# Fitting a minibinder to the ribonuclease P protein component

The surface this 81-residue binder covers on the ribonuclease P protein component includes a short strand, a histidine-bearing loop and helix, and a stretch rich in lysine and arginine. Every structure and binding effect here is computed by a predictive model, not measured.

Target sequence: MRVENKRAKFPTEARLHSHSEFQAVLNGKILSRGIFFSVKAADPVCAIKKSQSNSRLGLVFSKKFAHKAVVRNLIKRIIRESFRKNRHIMPINDYVVRLHSKITITSLIEIKKIAAIEINNHFYKISRCKTY

Starting binder: MSIFDRLYDAFEEYDDIDLDVFKEVLRRAGVDASDEEAERIFEAAEKILKGFDYVDYDKTVYASLAAEYYREQKRKEEANQ

Here is the predicted structure of the unmutated complex.
């Protein structure tokens, strides 16, 4: 329904726009790693904060780690929502969240709970990085 | 709304992107490319992805390369005026 379209769009200023921007992040530093997700950033903490007005997000999920489209789409939505809520307290950077482990949980409710807890913890941990 | 954003949003409607989906998205976004040109762009994207079955990253690659093609074509059109 239209209500979902109004509140959940992933805005252009929050997304990476090229392969090279993704590669810069993928060649960067792992800032946090949990059971399912790792978060990388393009630069060492706070390196580009002055030349960029918004933190941006990319996702790297292999379908082999989450076979069902409904699971992949749920996880994408959870991560994007968490980023939207936390981006203003995180160091300004380009970030990539990678799914690195197979999701064997079958309950969508359980997956949502666990994924949200893990990714919120990642972004919170990153927000506590010292900035200069 | 930039051409990249139009392309990215259109690709987001699909879980799997094959050549037919790629061509359809280009058409919908207003990227004027022959079948041969679209095929060349798609194959360049596939080289970057290296046959890996990614989610989300693949859409950025497809959208980025198609947007680069679109912007180059627009520059050529302006230069011929």
């Amino acid at each position: 329904m239209r209500v979902e379209n109004k509140r959940a769009k992933f805005p252009t200023e929050a997304r990476l726009h090229s392969h090279s921007e993704f590669q810069a992040v993928l060649n960067g530093k792992i800032l946090s790693r949990g059971i399912f997700f790792s978060v990388k950033a393009a630069d060492p903490v706070c390196a580009i904060k002055k030349s960029q007005s918004n933190s941006r997000l990319g996702l790297v999920f292999s379908k082999k780690f989450a076979h069902k489209a409904v699971v992949r789409n749920l996880i994408k939505r959870i991560i994007r929502e968490s980023f939207r809520k936390n981006r203003h307290i995180m160091p300004i950077n380009d970030y990539v969240v990678r799914l690195h482990s197979k999701i064997t949980i079958t309950s969508l409710i359980e997956i949502k709970k666990i994924a949200a807890i893990e990714i919120n913890n990642h972004f919170y941990k990153i927000s506590r990085c010292k900035t200069y | 709304m930039s051409i990249f954003d139009r392309l990215y949003d259109a690709f987001e409607e699909y879980d799997d992107i094959d050549l037919d989906v790629f061509k359809e998205v280009l058409r919908r976004a207003g990227v004027d490319a022959s079948d041969e040109e679209a095929e060349r762009i798609f194959e360049a994207a596939e080289k970057i992805l290296k046959g890996f079955d990614y989610v989300d990253y693949d859409k950025t690659v497809y959208a980025s390369l198609a947007a680069e093609y679109y912007r180059e074509q627009k520059r050529k059109e302006e230069a011929n005026q």

Each mutant is made from, and compared with, the best design so far, called the incumbent. Residues are the binder's unless marked as the target's.

## Acidic contacts and helix 4

Asp5 touches target Thr12 and Arg15, Asp15 pairs with target Lys63 and Arg72, and Asp56 engages target Leu59 and Arg80. After p.Asp5Tyr, p.Asp15Ile and p.Asp56Phe, does the binder attach better?

Prediction: No, far less well, and no reliable pose emerges. Stripping acids from opposite a basic surface probably hurts, though the substitutions cannot be separated here.

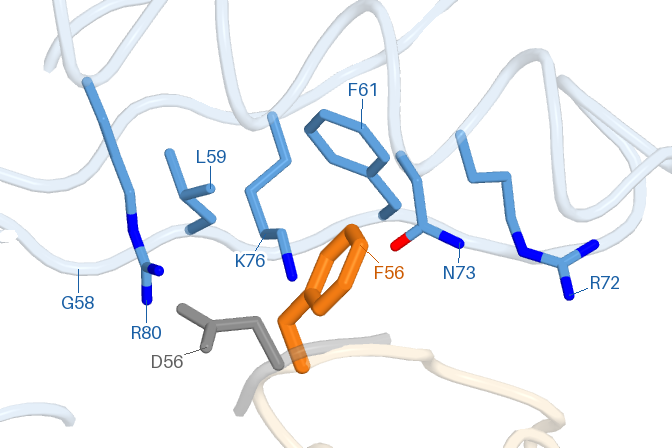
The p.Asp56Phe site, with the old side chain gray, the new orange, and target residues including Leu59, Lys76 and Arg80 blue. Here and below, any dashes link polar atoms that lie close in one sampled model; the description keeps to bonds found in a majority of the models.

Thr60, in helix 4, rests against target His17, Ser18 and Phe22. Would dropping p.Thr60Ile from the panel mean missing a better binder?

Prediction: No, modelled binding declines. Isoleucine keeps target Ser18 and Phe22 but loses His17, suggesting that a small, polar side chain fits better.

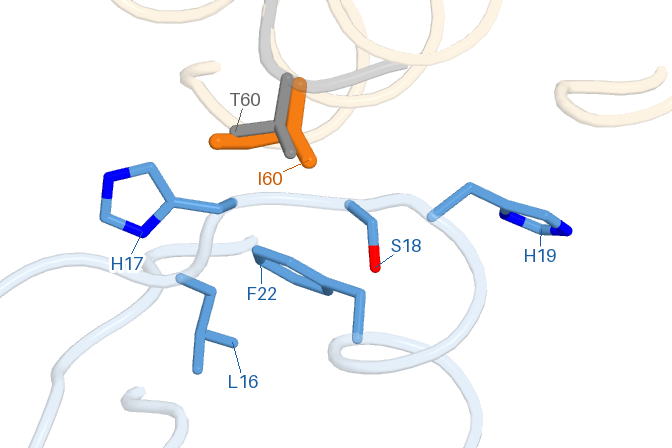
The p.Thr60Ile site beside target His17, Ser18 and Phe22.

## Around the strand-pairing loop

Ile48, in helix 3, touches target His19. In the following loop, Phe52 has no lasting partner, while Val55 pairs backbones with target Phe61 and lies against target Lys63 and Lys76. Do p.Ile48Leu, p.Phe52Glu and p.Val55Asp undermine what the incumbent does well?

Prediction: No, they build on it, and this mutant becomes the incumbent. Leu48 still touches target His19, Glu52 hydrogen-bonds to target Ser62 and pairs with target Lys64, and Asp55 adds salt bridges to target Arg72 and Lys76. Better charge matching plausibly outweighs the loss of hydrogen bonds to target Leu59 and of Glu12's bridge to target Lys76, but no single substitution can be credited.

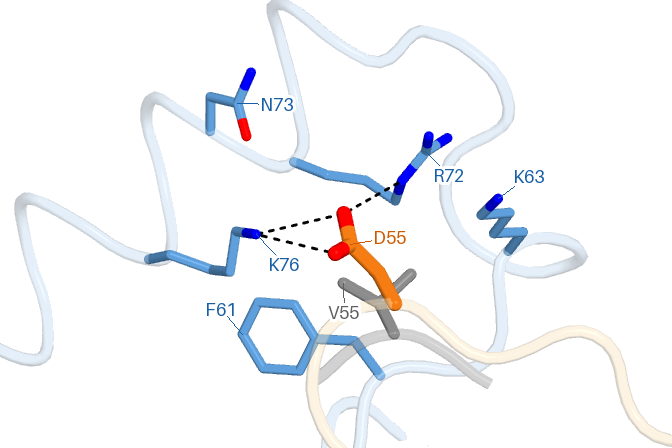
The p.Val55Asp site beside target Phe61, Arg72 and Lys76.

Phe4 touches target His17, while Asp9 and Asp16 pair with target Arg15 and Lys63, respectively. What is the net effect of p.Phe4Ile, p.Asp9Glu and p.Asp16Tyr?

Prediction: A large loss in binding. The binder sits differently, with Ile4 and Glu9 disengaged and Tyr16 against target Asn5 and Asn73. The old contacts may have held its orientation.

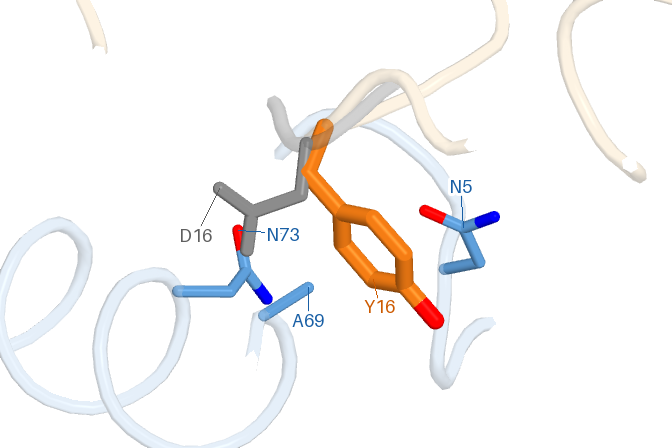
The p.Asp16Tyr site near target Asn5 and Asn73, with the old binder laid onto the new pose.

Leu48 meets target His19, Tyr54 covers target Val60 and Ser62, and Ser64 touches target Ser18. Is attachment better after p.Leu48Gln, p.Tyr54Phe and p.Ser64Tyr?

Prediction: No, it is far worse. The binder cannot be placed with confidence, so contacts do not reveal the cause.

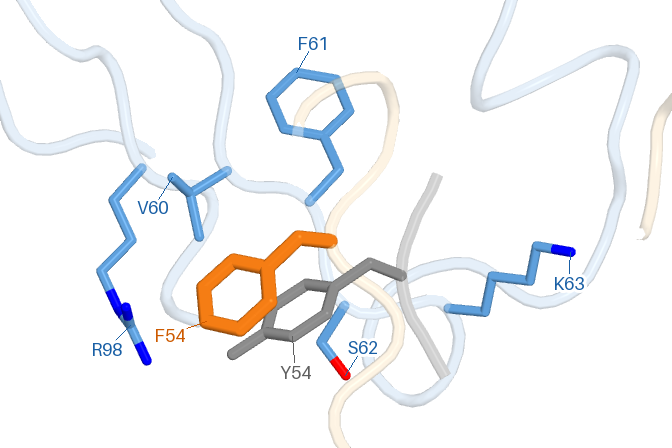
The p.Tyr54Phe site near target Val60 and Ser62, with the mutant laid onto the earlier pose.

## Helices 1, 3 and 4

Phe4, early in helix 1, leans on target His17. Would leaving out p.Phe4Asn mean missing a better binder?

Prediction: Yes, it is expected to bind better and becomes the incumbent. Asn4 keeps that contact and adds hydrogen bonds to target Arg15 and the target His17 backbone. An amide, able to donate and accept such bonds, apparently suits this polar loop.

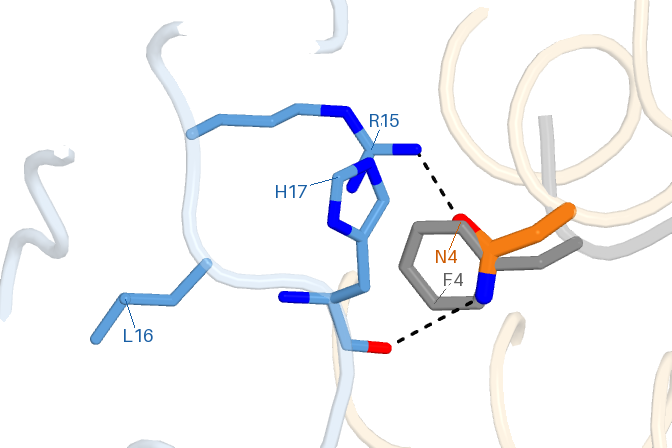
The p.Phe4Asn site beside target Arg15, Leu16 and His17.

Asp56, in helix 4, forms a salt bridge with target Arg80. Does p.Asp56Leu undermine the incumbent's hold?

Prediction: Yes, severely, leaving no trustworthy pose. Leucine is similarly branched but uncharged, so the carboxylate probably matters.

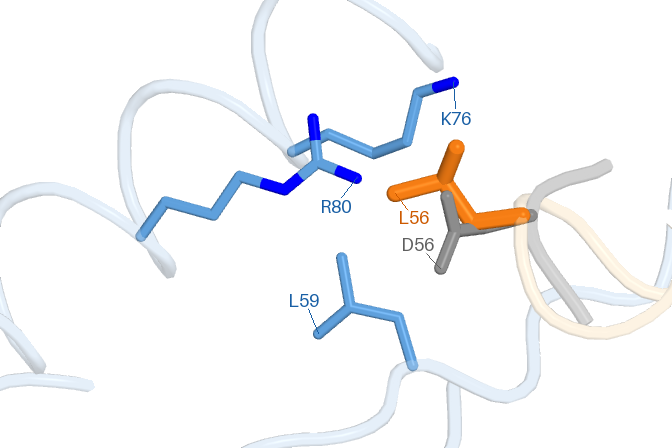
The p.Asp56Leu site near target Lys76 and Arg80, with the mutant laid onto the earlier pose.

Glu13, ending helix 1, bridges to target Arg2 and pairs backbones with target Val3. What is the net effect of p.Glu13Ile?

Prediction: Essentially none, and the incumbent stays. Ile13 makes no lasting contact, suggesting that these bonds to the target's N-terminus contribute little.

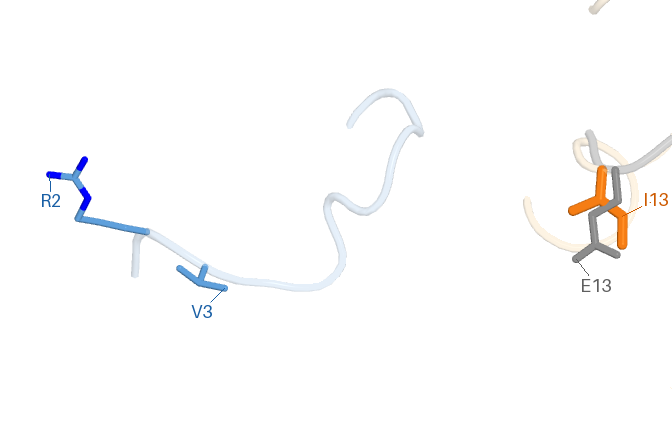
The p.Glu13Ile site with target Arg2 and Val3.

Asn4 bonds to target Arg15 and His17, Glu13 holds target Arg2 and Val3, and Thr60 touches target His17, Ser18 and Phe22. Does the binder attach better with p.Asn4Glu, p.Glu13Trp and p.Thr60Val?

Prediction: No, far less well. Glu4 and Trp13 disengage, and Val60, like isoleucine earlier, loses target His17. Asp56 gains a bridge to target Lys76, but other acids lose bonds to target Thr12, Lys63 and Arg80, so the damage seems widely spread.

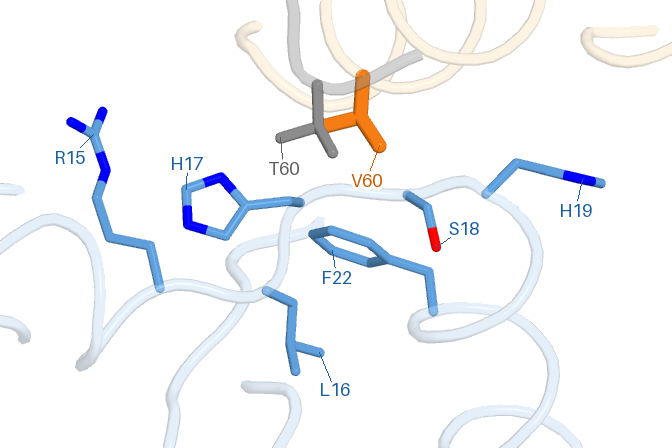
The p.Thr60Val site beside target His17, Ser18 and Phe22.

Leu48 sits against target His19. Would omitting p.Leu48Arg mean overlooking a better binder?

Prediction: No, computed binding falls sharply. The pose changes and Arg48 finds no stable partner. A long, positive side chain probably suits neither this packing site nor the basic target.

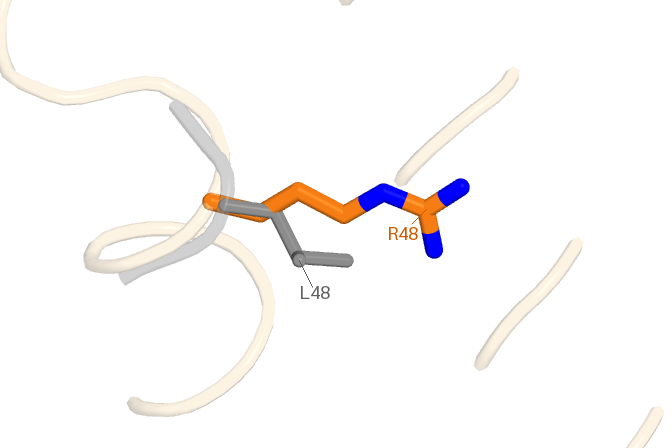
The p.Leu48Arg site, with the old binder laid onto the new pose and no target residue near enough to draw.

Glu13 still engages target Arg2 and Val3. Does p.Glu13Met undermine the incumbent?

Prediction: No, it keeps pace, though it is not carried forward. Met13 lets go of the target, again implying that these contacts are dispensable.

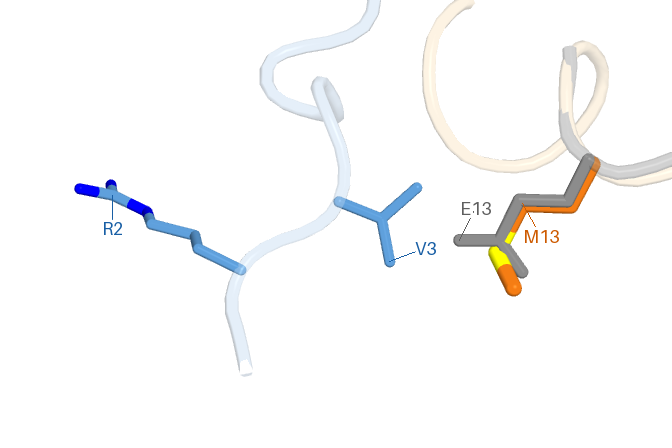
The p.Glu13Met site with target Arg2 and Val3.

## The target strand and its basic neighbors

Leu48 touches target His19, Glu52 engages target Ser62 and Lys64, and Lys59 lies near the like charge of target Lys76. What is the net effect of p.Leu48Phe, p.Glu52Ala and p.Lys59Asn?

Prediction: A large loss in binding, with no dependable pose. Extra bulk at 48 or the missing acid at 52 may outweigh any relief from repulsion.

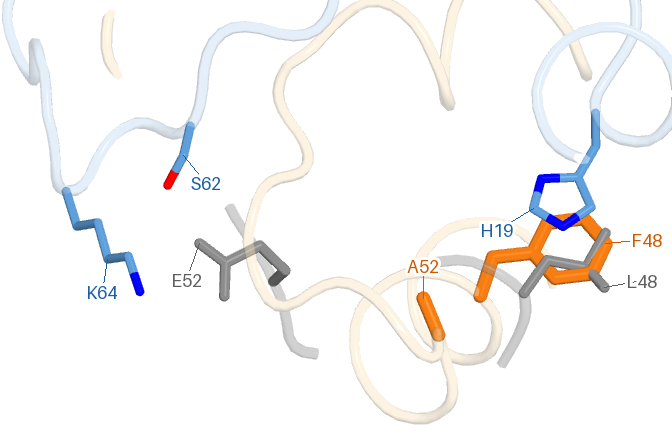
The p.Leu48Phe and p.Glu52Ala sites with target His19, Ser62 and Lys64.

Asp55 pairs backbones with target Phe61 and bridges to target Arg72 and Lys76. Does p.Asp55Tyr improve attachment?

Prediction: No, it is about as before, and the incumbent stays. Tyr55 keeps the backbone pairing, spreads across target Phe61, Lys63, Arg72 and Lys76, and hydrogen-bonds to target Asn73. Asp56 takes over a bridge to target Lys76. Together these gains may offset the lost charge.

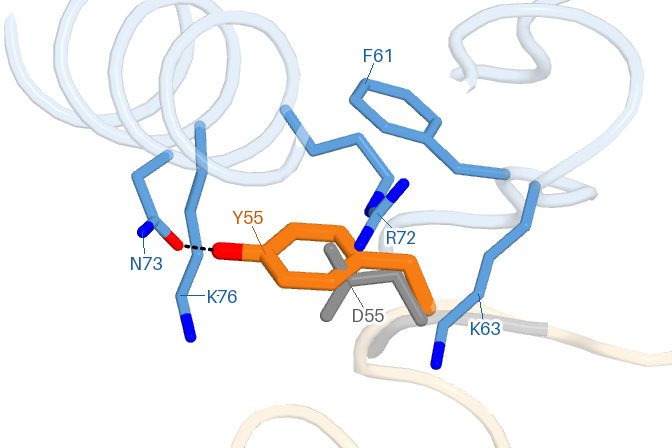
The p.Asp55Tyr site beside target Phe61, Arg72, Asn73 and Lys76.

Asn4 bonds to target Arg15 and His17, Leu48 meets target His19, and Asp55 holds target Phe61, Arg72 and Lys76. Would skipping the mutant with p.Asn4Phe, p.Leu48Ile and p.Asp55Thr cost a better binder?

Prediction: No, modelled binding declines steeply. Ile48 still meets target His19, but Phe4 lacks asparagine's hydrogen bonds, and Thr55 gives up the salt bridges without tyrosine's reach. These losses probably add up.

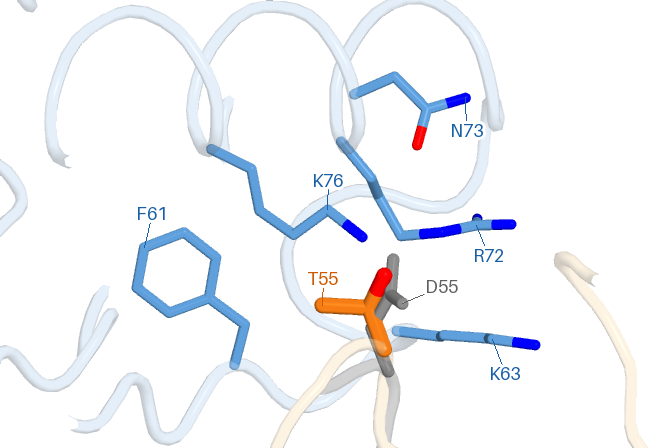
The p.Asp55Thr site beside target Phe61, Lys63 and Arg72.

Glu12 and Asp56 pair with target Arg80, while Glu52 engages target Ser62 and Lys64. Do p.Glu12Lys, p.Glu52Gln and p.Asp56Gln undermine the incumbent?

Prediction: Yes, badly, and the binder's placement becomes uncertain. Removing acids and adding a positive charge near target Arg80 likely spoils the electrostatic fit, consistent with the other replacements of Asp56.

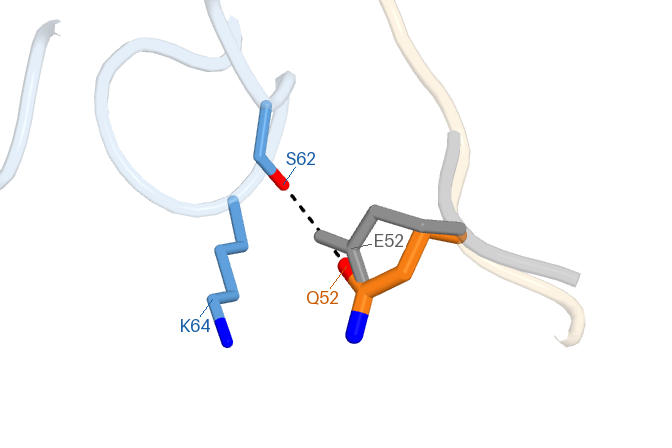
The p.Glu52Gln site with target Ser62 and Lys64.

Asn4 bonds to target Arg15 and His17, Glu52 to target Ser62 and Lys64, and Tyr54 covers target Val60 and Ser62. What is the net effect of p.Asn4Phe, p.Glu52Ser and p.Tyr54Leu?

Prediction: A large loss in binding. Leu54 keeps its neighbors, but Phe4 offers only packing, Ser52 disengages, and Asp15 loses its bridge to target Lys63. The missing polar contacts are a plausible shared cause.

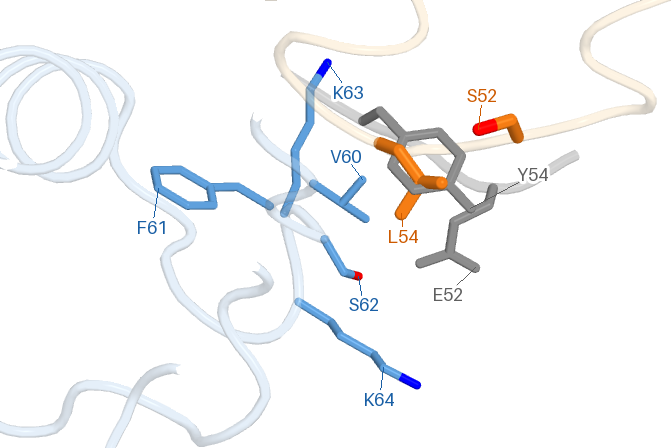
The p.Tyr54Leu and p.Glu52Ser sites with target Val60, Ser62 and Lys64.

## The whole interface

The best design carries p.Phe4Asn, p.Ile48Leu, p.Phe52Glu and p.Val55Asp, and is predicted to bind far better than the start, with a confidently modelled interface.

Final binder: MSINDRLYDAFEEYDDIDLDVFKEVLRRAGVDASDEEAERIFEAAEKLLKGEDYDDYDKTVYASLAAEYYREQKRKEEANQ

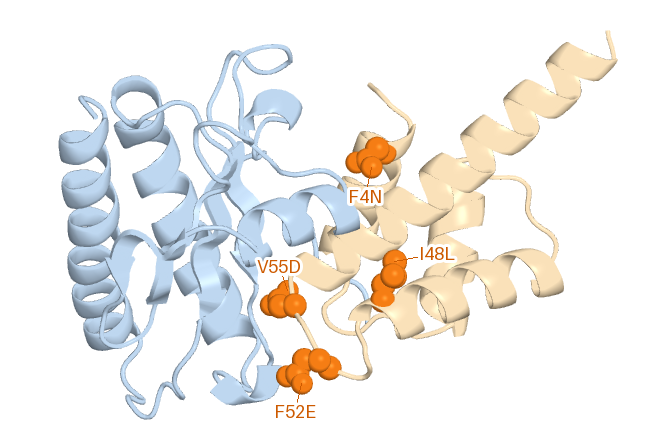
The final complex, with the target pale blue, the binder pale orange and side chains that differ from the start as orange spheres.

The predictions favor an acidic binder face opposite the target's lysines and arginines, with positions 53 and 55 pairing backbones with target Lys63 and Phe61. Single substitutions best support aspartate at 56 facing target Arg80, and small polar side chains, Asn4 and Thr60, beside target His17. Leucine at 48 and glutamate at 52 are favored too, though their gain appears only in combination. Position 55 accepts either aspartate's charge or tyrosine's broad packing, and position 13 tolerates isoleucine or methionine. The predictions argue against removing the acid at 56, putting arginine at 48, making 4 or 60 hydrophobic, or stripping several interface acids at once.